The starting design is a 67-residue minibinder whose two helices, joined by a loop, lie against a PIN domain-containing protein from Actinomycetota.

Target sequence: MRVMIDTNVLLSSIIFRSSSTVSVIRASTQGPHELLLSTFVIEEARAVVARKWPKRREALEQYLLQLSFETIVTPLTPEPDLFDIRDPNDYPVLYSAIIGAADVFVTGDKDFVDVDVETPTIMTPSEFERFFSH

Starting design: SRIRRMLPFLKRLQERRGRFFDRFRRARARRGPSTDSPEYRRVVDRFRSVTRRFDRMIAELEALLRQ

Here is the predicted structure of the unmutated complex.
Amino acid sequence: MRVMIDTNVLLSSIIFRSSSTVSVIRASTQGPHELLLSTFVIEEARAVVARKWPKRREALEQYLLQLSFETIVTPLTPEPDLFDIRDPNDYPVLYSAIIGAADVFVTGDKDFVDVDVETPTIMTPSEFERFFSH
Amino acid sequence: SRIRRMLPFLKRLQERRGRFFDRFRRARARRGPSTDSPEYRRVVDRFRSVTRRFDRMIAELEALLRQ
Repeated sequence: MRVMIDTNVLLSSIIFRSSSTVSVIRASTQGPHELLLSTFVIEEARAVVARKWPKRREALEQYLLQLSFETIVTPLTPEPDLFDIRDPNDYPVLYSAIIGAADVFVTGDKDFVDVDVETPTIMTPSEFERFFSH
Repeated sequence: SRIRRMLPFLKRLQERRGRFFDRFRRARARRGPSTDSPEYRRVVDRFRSVTRRFDRMIAELEALLRQ
């Protein structure tokens, strides 16, 4: 299973050690599953940590070096008609999940309630944990 | 075993991804010249690469279940 996560899921696991987000990353990094990170998420995580937790910048880099993932390049100028979704500039991580052939996109952002795509399946960290843990 | 539960699930993911990719290619082909964009080609290459990797992984898991 190919699993993409957003910035808040990544930082919640690293900074806050949230049990649901830690579980998502642990499950996604174990075979046969693959964790996907977009370049947008990596750069946003760096910017947020540098601003909010500057003493944790090296810890973030060490965490990323140890984390097993495939990088999906988020294009600076997405093609607007490549997929039948809303403006890809409003949804850079969902766009990256689609072009990255993700099966699942894990996000707590409620703005995705109205997004109607067959793949990836969009779910919260809690939904992901429930679906893959009992 | 975990492999016995995981194998049908991985097959369903592969099939769903394949259906999406087939629809994506057909819809794009109807749009004409834009189907040759560099980004379109990268997406096609990624989906084909992912399909090959999943086909190998599924075949390996099936072989393990036969042992």

On binder helix 1, F20 and F24 cover a hydrophobic patch formed by target L82, F83 and I98, while nearby arginines pair with target E79, D103 and E118. Helix 2 sets V43, R46 and F47 against target I99, G100 and A101. All structures and binding effects here, however plausible, are computed rather than measured.

For the F20M/R31K variant, the interface with the target is predicted to bind better. Binder M20 keeps the phenylalanine's contacts with target I98 and T119 but trades F83 for L82. Binder K31 forms a salt bridge with target E79, where the arginine held D81. Flexible methionine may suit the patch, though the pose also shifts and neither edit is isolated. This becomes the parent sequence, on which further edits are made.

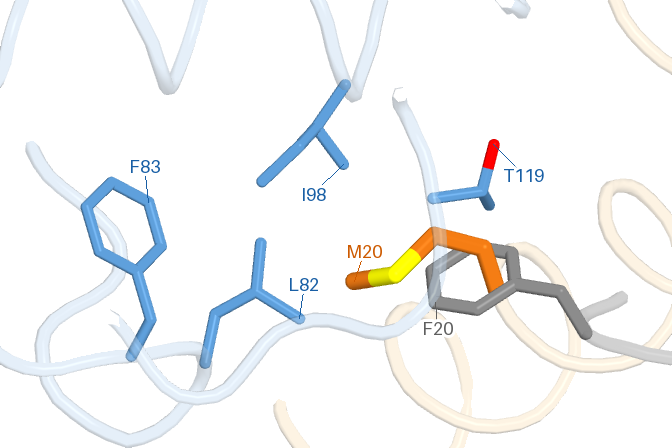
F20M beside target L82, F83, I98 and T119, with the old side chain gray, the new one orange and target residues blue. Here and below, any dashes link polar atoms that lie close in one sampled model; the discussion ignores those that don't recur across predictions.

M20W with F54M in the binder is expected to lower affinity. W20 still reaches target I98 and T119, but meets L82 through a backbone hydrogen bond instead of packing, and binder R16 loses target T119 and T121. Binder position 54 stays marginal. The indole may be too bulky here, and the parent stays.

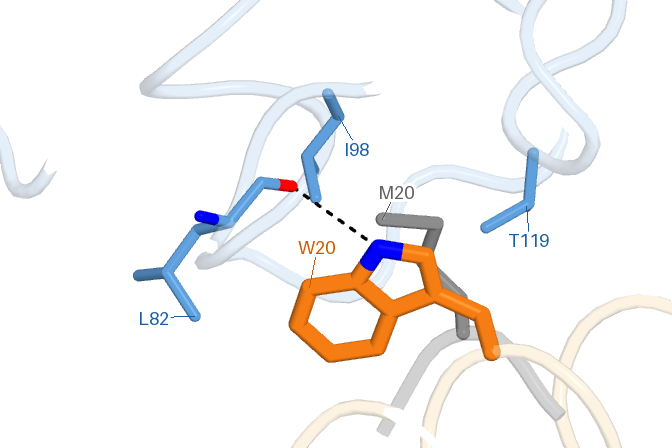
M20W with target L82, I98 and T119.

Computationally, the binder carrying L13V and R16P binds comparably to the parent sequence, which is retained. V13 keeps leucine's contacts with target M1 and D103. P16 still rests against target E118 and T119, without arginine's hydrogen bonds to E118 and T121. Those bonds appear dispensable, and even a helix-straining proline is tolerated.

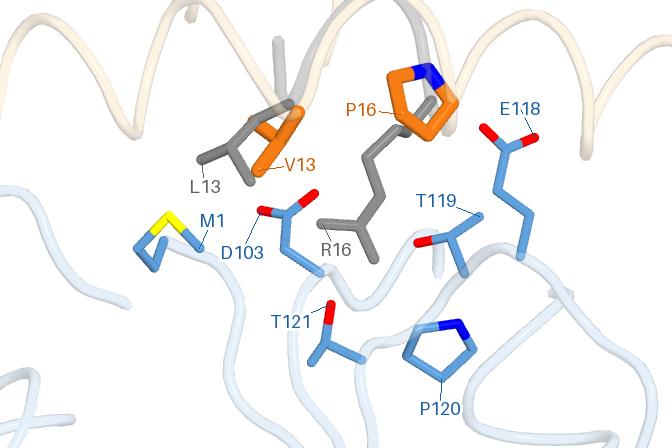
R16P and L13V near target M1, D103, E118, T119 and T121.

With R16G and M20Q, the interface is predicted to bind worse. Binder G16 offers only a backbone hydrogen bond to target T119. Binder Q20 keeps target I98 and bonds to the T119 backbone, but loses L82. Unlike proline, glycine leaves nothing to pack, and glutamine brings a polar amide to a greasy patch; either could explain the decline.

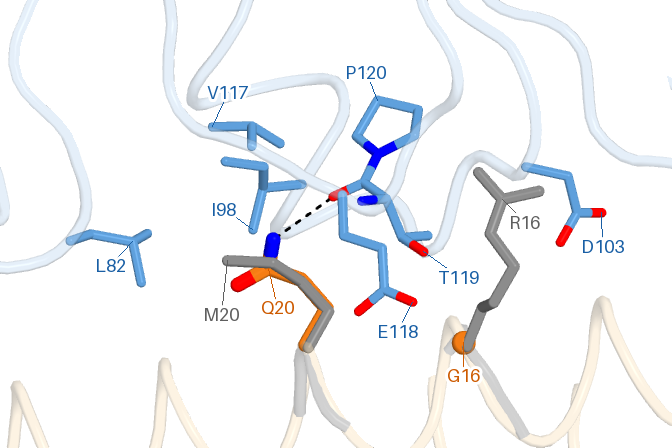
M20Q and R16G among target L82, I98, E118 and T119.

R16F with R17H is expected to lower affinity sharply. No reliable pose emerges, so only the old contacts can be read. Binder R16 hydrogen-bonds to target E118 and T121, and binder R17 pairs with target D103. Two rigid rings may fit poorly where flexible, charged chains lay.

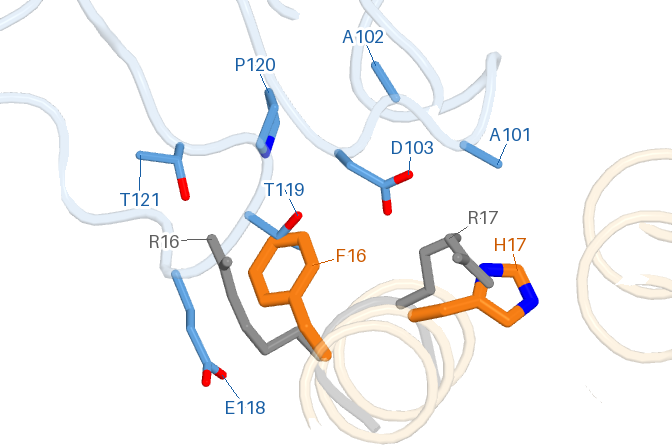
R16F and R17H overlaid on the parent's pose, near target D103, E118 and T121.

In the calculations, the binder carrying L13F, R30E and V50R binds far less favorably than the parent sequence, and its placement is uncertain. Binder L13 lay against target M1 and D103, binder R30 grazed target D81, and binder V50 touched target R2. Both new charges would face like charges, and phenylalanine could crowd a site that accepts valine.

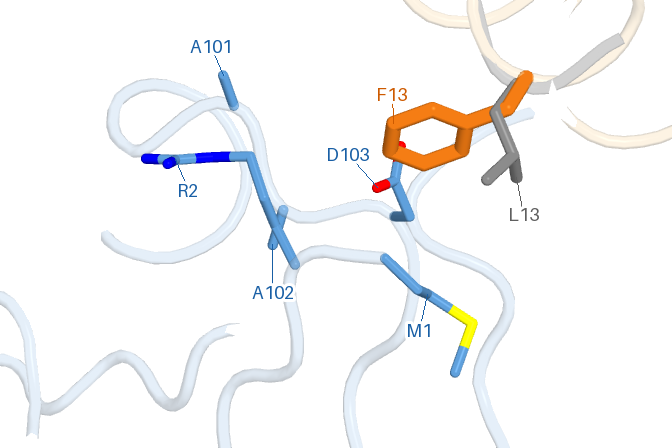
L13F overlaid on the parent's pose, near target M1, R2 and D103.

For the R28F/K31R variant, predicted binding is essentially unchanged. Binder position 28 only brushes target E79 with either side chain, and binder R31 preserves lysine's salt bridge to it. Either positive residue seems to serve at this acidic loop. The parent is kept.

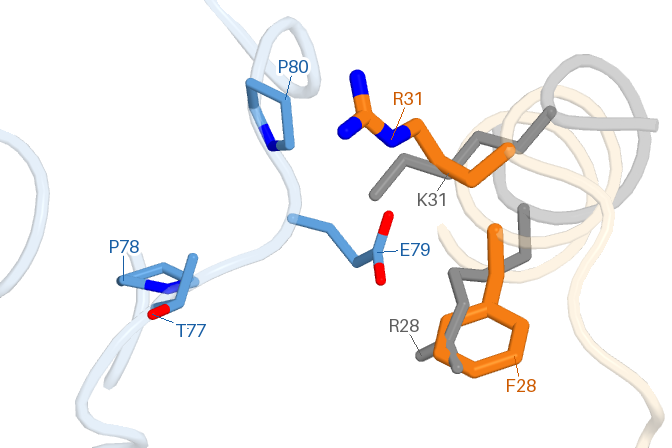
K31R and R28F beside target P78, E79 and P80.

R17S with F47Y is expected to raise affinity. Binder S17 gives up arginine's salt bridge to target D103 and its contact with A101. Binder Y47 keeps a ring against target A101, moves from I99 to I98 and hydrogen-bonds to the I98 backbone. Binder M20 also gains target V117 and E118. The hydroxyl plausibly anchors the ring, although the serine may contribute. Both edits enter the parent sequence.

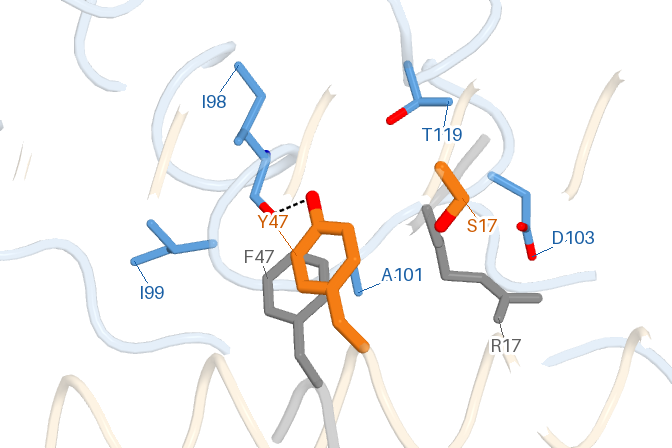
F47Y and R17S with target I98, I99, A101, D103 and T119.

The binder carrying A27K and K31Y is computed to bind much less favorably than the parent sequence, with no dependable pose. Binder A27 sat at the fringe of target E79 and L82, and binder K31 lay against E79. Tyrosine removes a positive charge from this acidic loop, and a lysine at 27 may be poorly placed to replace it.

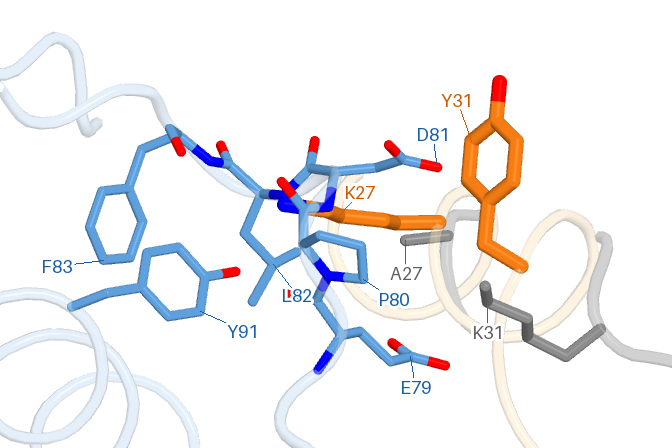
A27K and K31Y overlaid on the parent's pose, near target E79, D81 and L82.

For the M20Q/R23Y variant, the modelled interface binds worse. Binder Q20 hydrogen-bonds to target T119 but loses I98 and V117. Binder Y23 lies along target L82, F83 and D84, without arginine's bonds to the L82 and D116 backbones. The new contacts apparently cannot replace methionine's hydrophobic packing and arginine's reach between two loops.

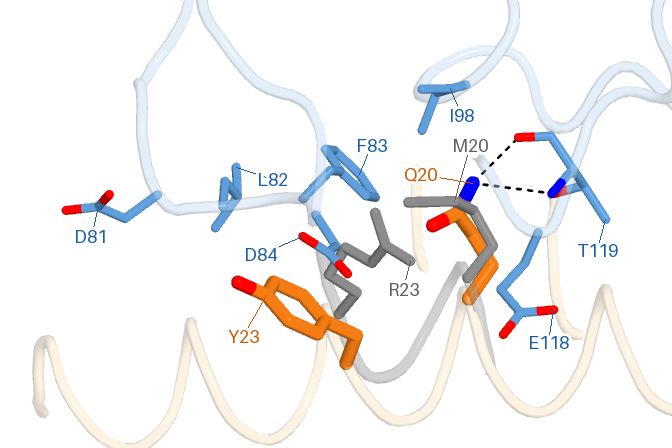
M20Q and R23Y with target L82, F83, D84, I98 and T119.

Together, R46I, Y47F and R53S are expected to weaken affinity greatly, and the binder cannot be placed with confidence. The edits remove binder R46's salt bridge to target E70 and hydrogen bond to the I99 backbone, binder Y47's bond to the I98 backbone, and binder R53's pairing with D103. Earlier parents managed with F47, so the lost arginines are the likelier cause.

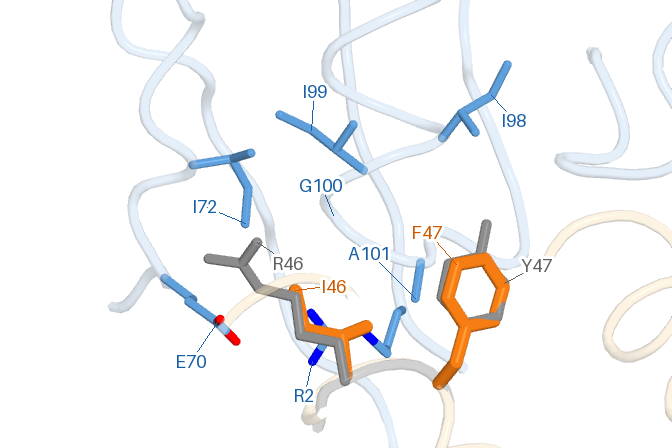
R46I and Y47F overlaid on the parent's pose, near target E70, I98, I99 and A101.

Computationally, the binder carrying R16E and R53F falls far below the parent sequence and finds no convincing pose. Binder R16 lay against target E118, which glutamate could repel in a way that neutral proline would not. Binder F53 cannot keep arginine's salt bridge to target D103. Either change could be responsible.

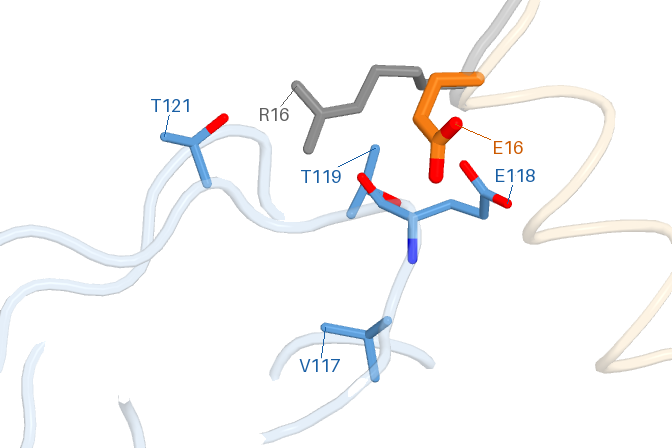
R16E overlaid on the parent's pose, near target V117, E118 and T119.

For the A27S/Y47R variant, the interface is predicted to bind far worse, and the pose is unresolved. Binder A27 made little contact, whereas binder Y47 covered target I98 and A101. Replacing that ring with a charged chain seems the more disruptive edit, though serine's effect is not separated.

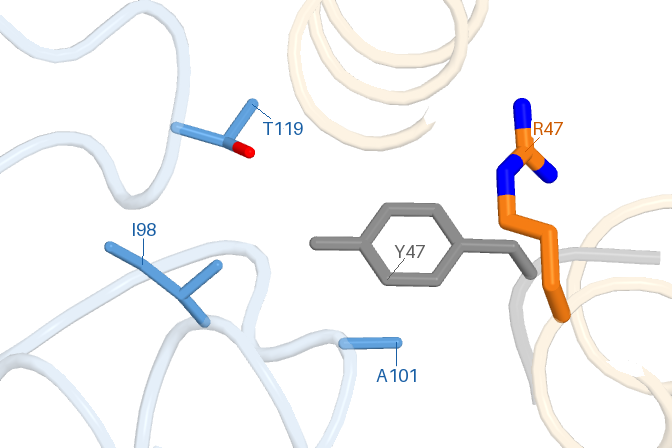
Y47R with target I98, A101 and T119.

S17Q, R23Y and F54M in the binder are expected to reduce affinity steeply. Q17 gains a hydrogen bond to target D103, which M54 only skims. Y23 touches target F83 but again lacks the backbone bonds to L82 and D116. The pose shifts, and binder M20 loses target I98 and E118. A second decline involving R23Y suggests that the arginine matters, although it is never edited alone.

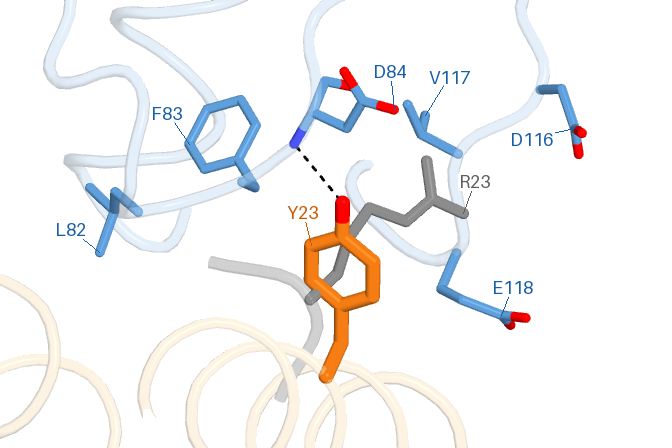
R23Y near target L82, F83, D84 and D116.

The binder carrying A27W, P33L and D45E is computed to bind more favorably than the parent sequence. Where alanine hardly reached the target, binder W27 spreads across target E79, P80, D81, L82 and Y95 and hydrogen-bonds to the P80 and D81 backbones. Binder L33 adds contact with target E79, while position 45 still has no steady partner. A broad ring filling this space, as lysine and serine could not, is the likeliest explanation. All three edits are carried forward.

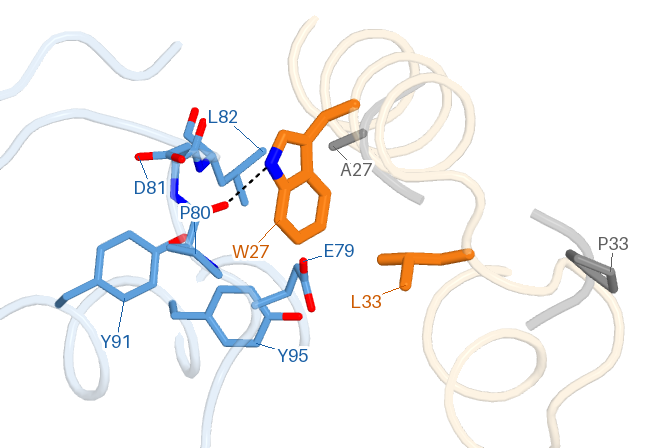
A27W and P33L with target E79, P80, D81, L82 and Y95.

For the R5E/V43T variant, the interface is predicted to bind no differently. Binder position 5 has no lasting contact with either charge. Binder T43, shaped much like valine, stays against target I99 and adds a hydrogen bond to its backbone, without evident benefit. The parent stays.

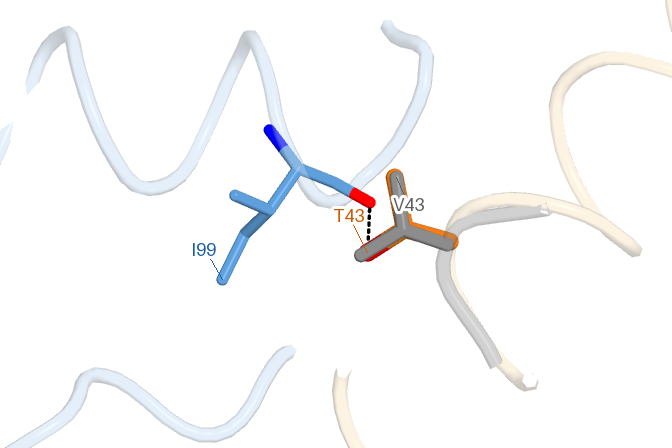
V43T beside target I99.

R5E with F54Y is expected to leave affinity intact. Binder E5 again has no partner, and binder Y54 hydrogen-bonds to target D103, which phenylalanine only grazed. A bond at this edge may simply replace one to water. The parent is unchanged.

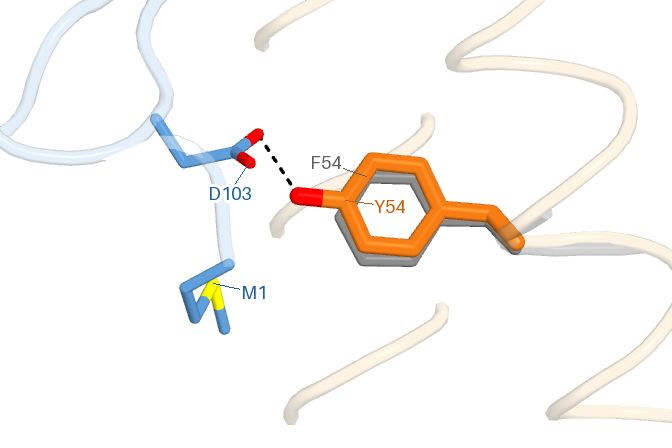
F54Y near target M1 and D103.

The best design carries R17S, F20M, A27W, R31K, P33L, D45E and F47Y. It is predicted to bind far better than the start, with a confidently modelled interface.

Final design: SRIRRMLPFLKRLQERSGRMFDRFRRWRARKGLSTDSPEYRRVVERYRSVTRRFDRMIAELEALLRQ

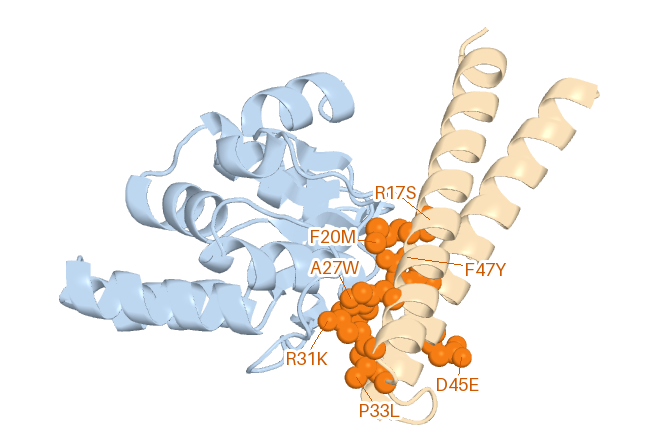
The final complex, with the target pale blue, the binder pale orange and side chains that differ from the start as orange spheres.

Against this target, the predictions favor a hydrophobic center tied down by hydrogen bonds to exposed backbone. The center takes a flexible nonpolar residue at binder 20, spanning target L82, I98 and V117 to T119, with binder F24 and V43 covering target I99. Tryptophan at binder 27 suits the target's E79 to L82 loop, and tyrosine at binder 47 suits target I98 and A101; both rings pack and hydrogen-bond at once. Around them, the models prefer positive charges: binder R23 by target L82, D116 and E118, lysine or arginine at binder 31 by E79, binder R46 by E70 and binder R53 by D103.

The predictions disfavor designs with glutamine or tryptophan at binder 20, tyrosine at 23 or 31, arginine at 47, or glycine, phenylalanine or glutamate at 16. They also argue against setting like charges opposite target R2, D81 or E118. Extra hydrogen bonds at binder 43 and 54 bring no computed gain. Because the edits come in groups, these preferences for individual positions remain inferences.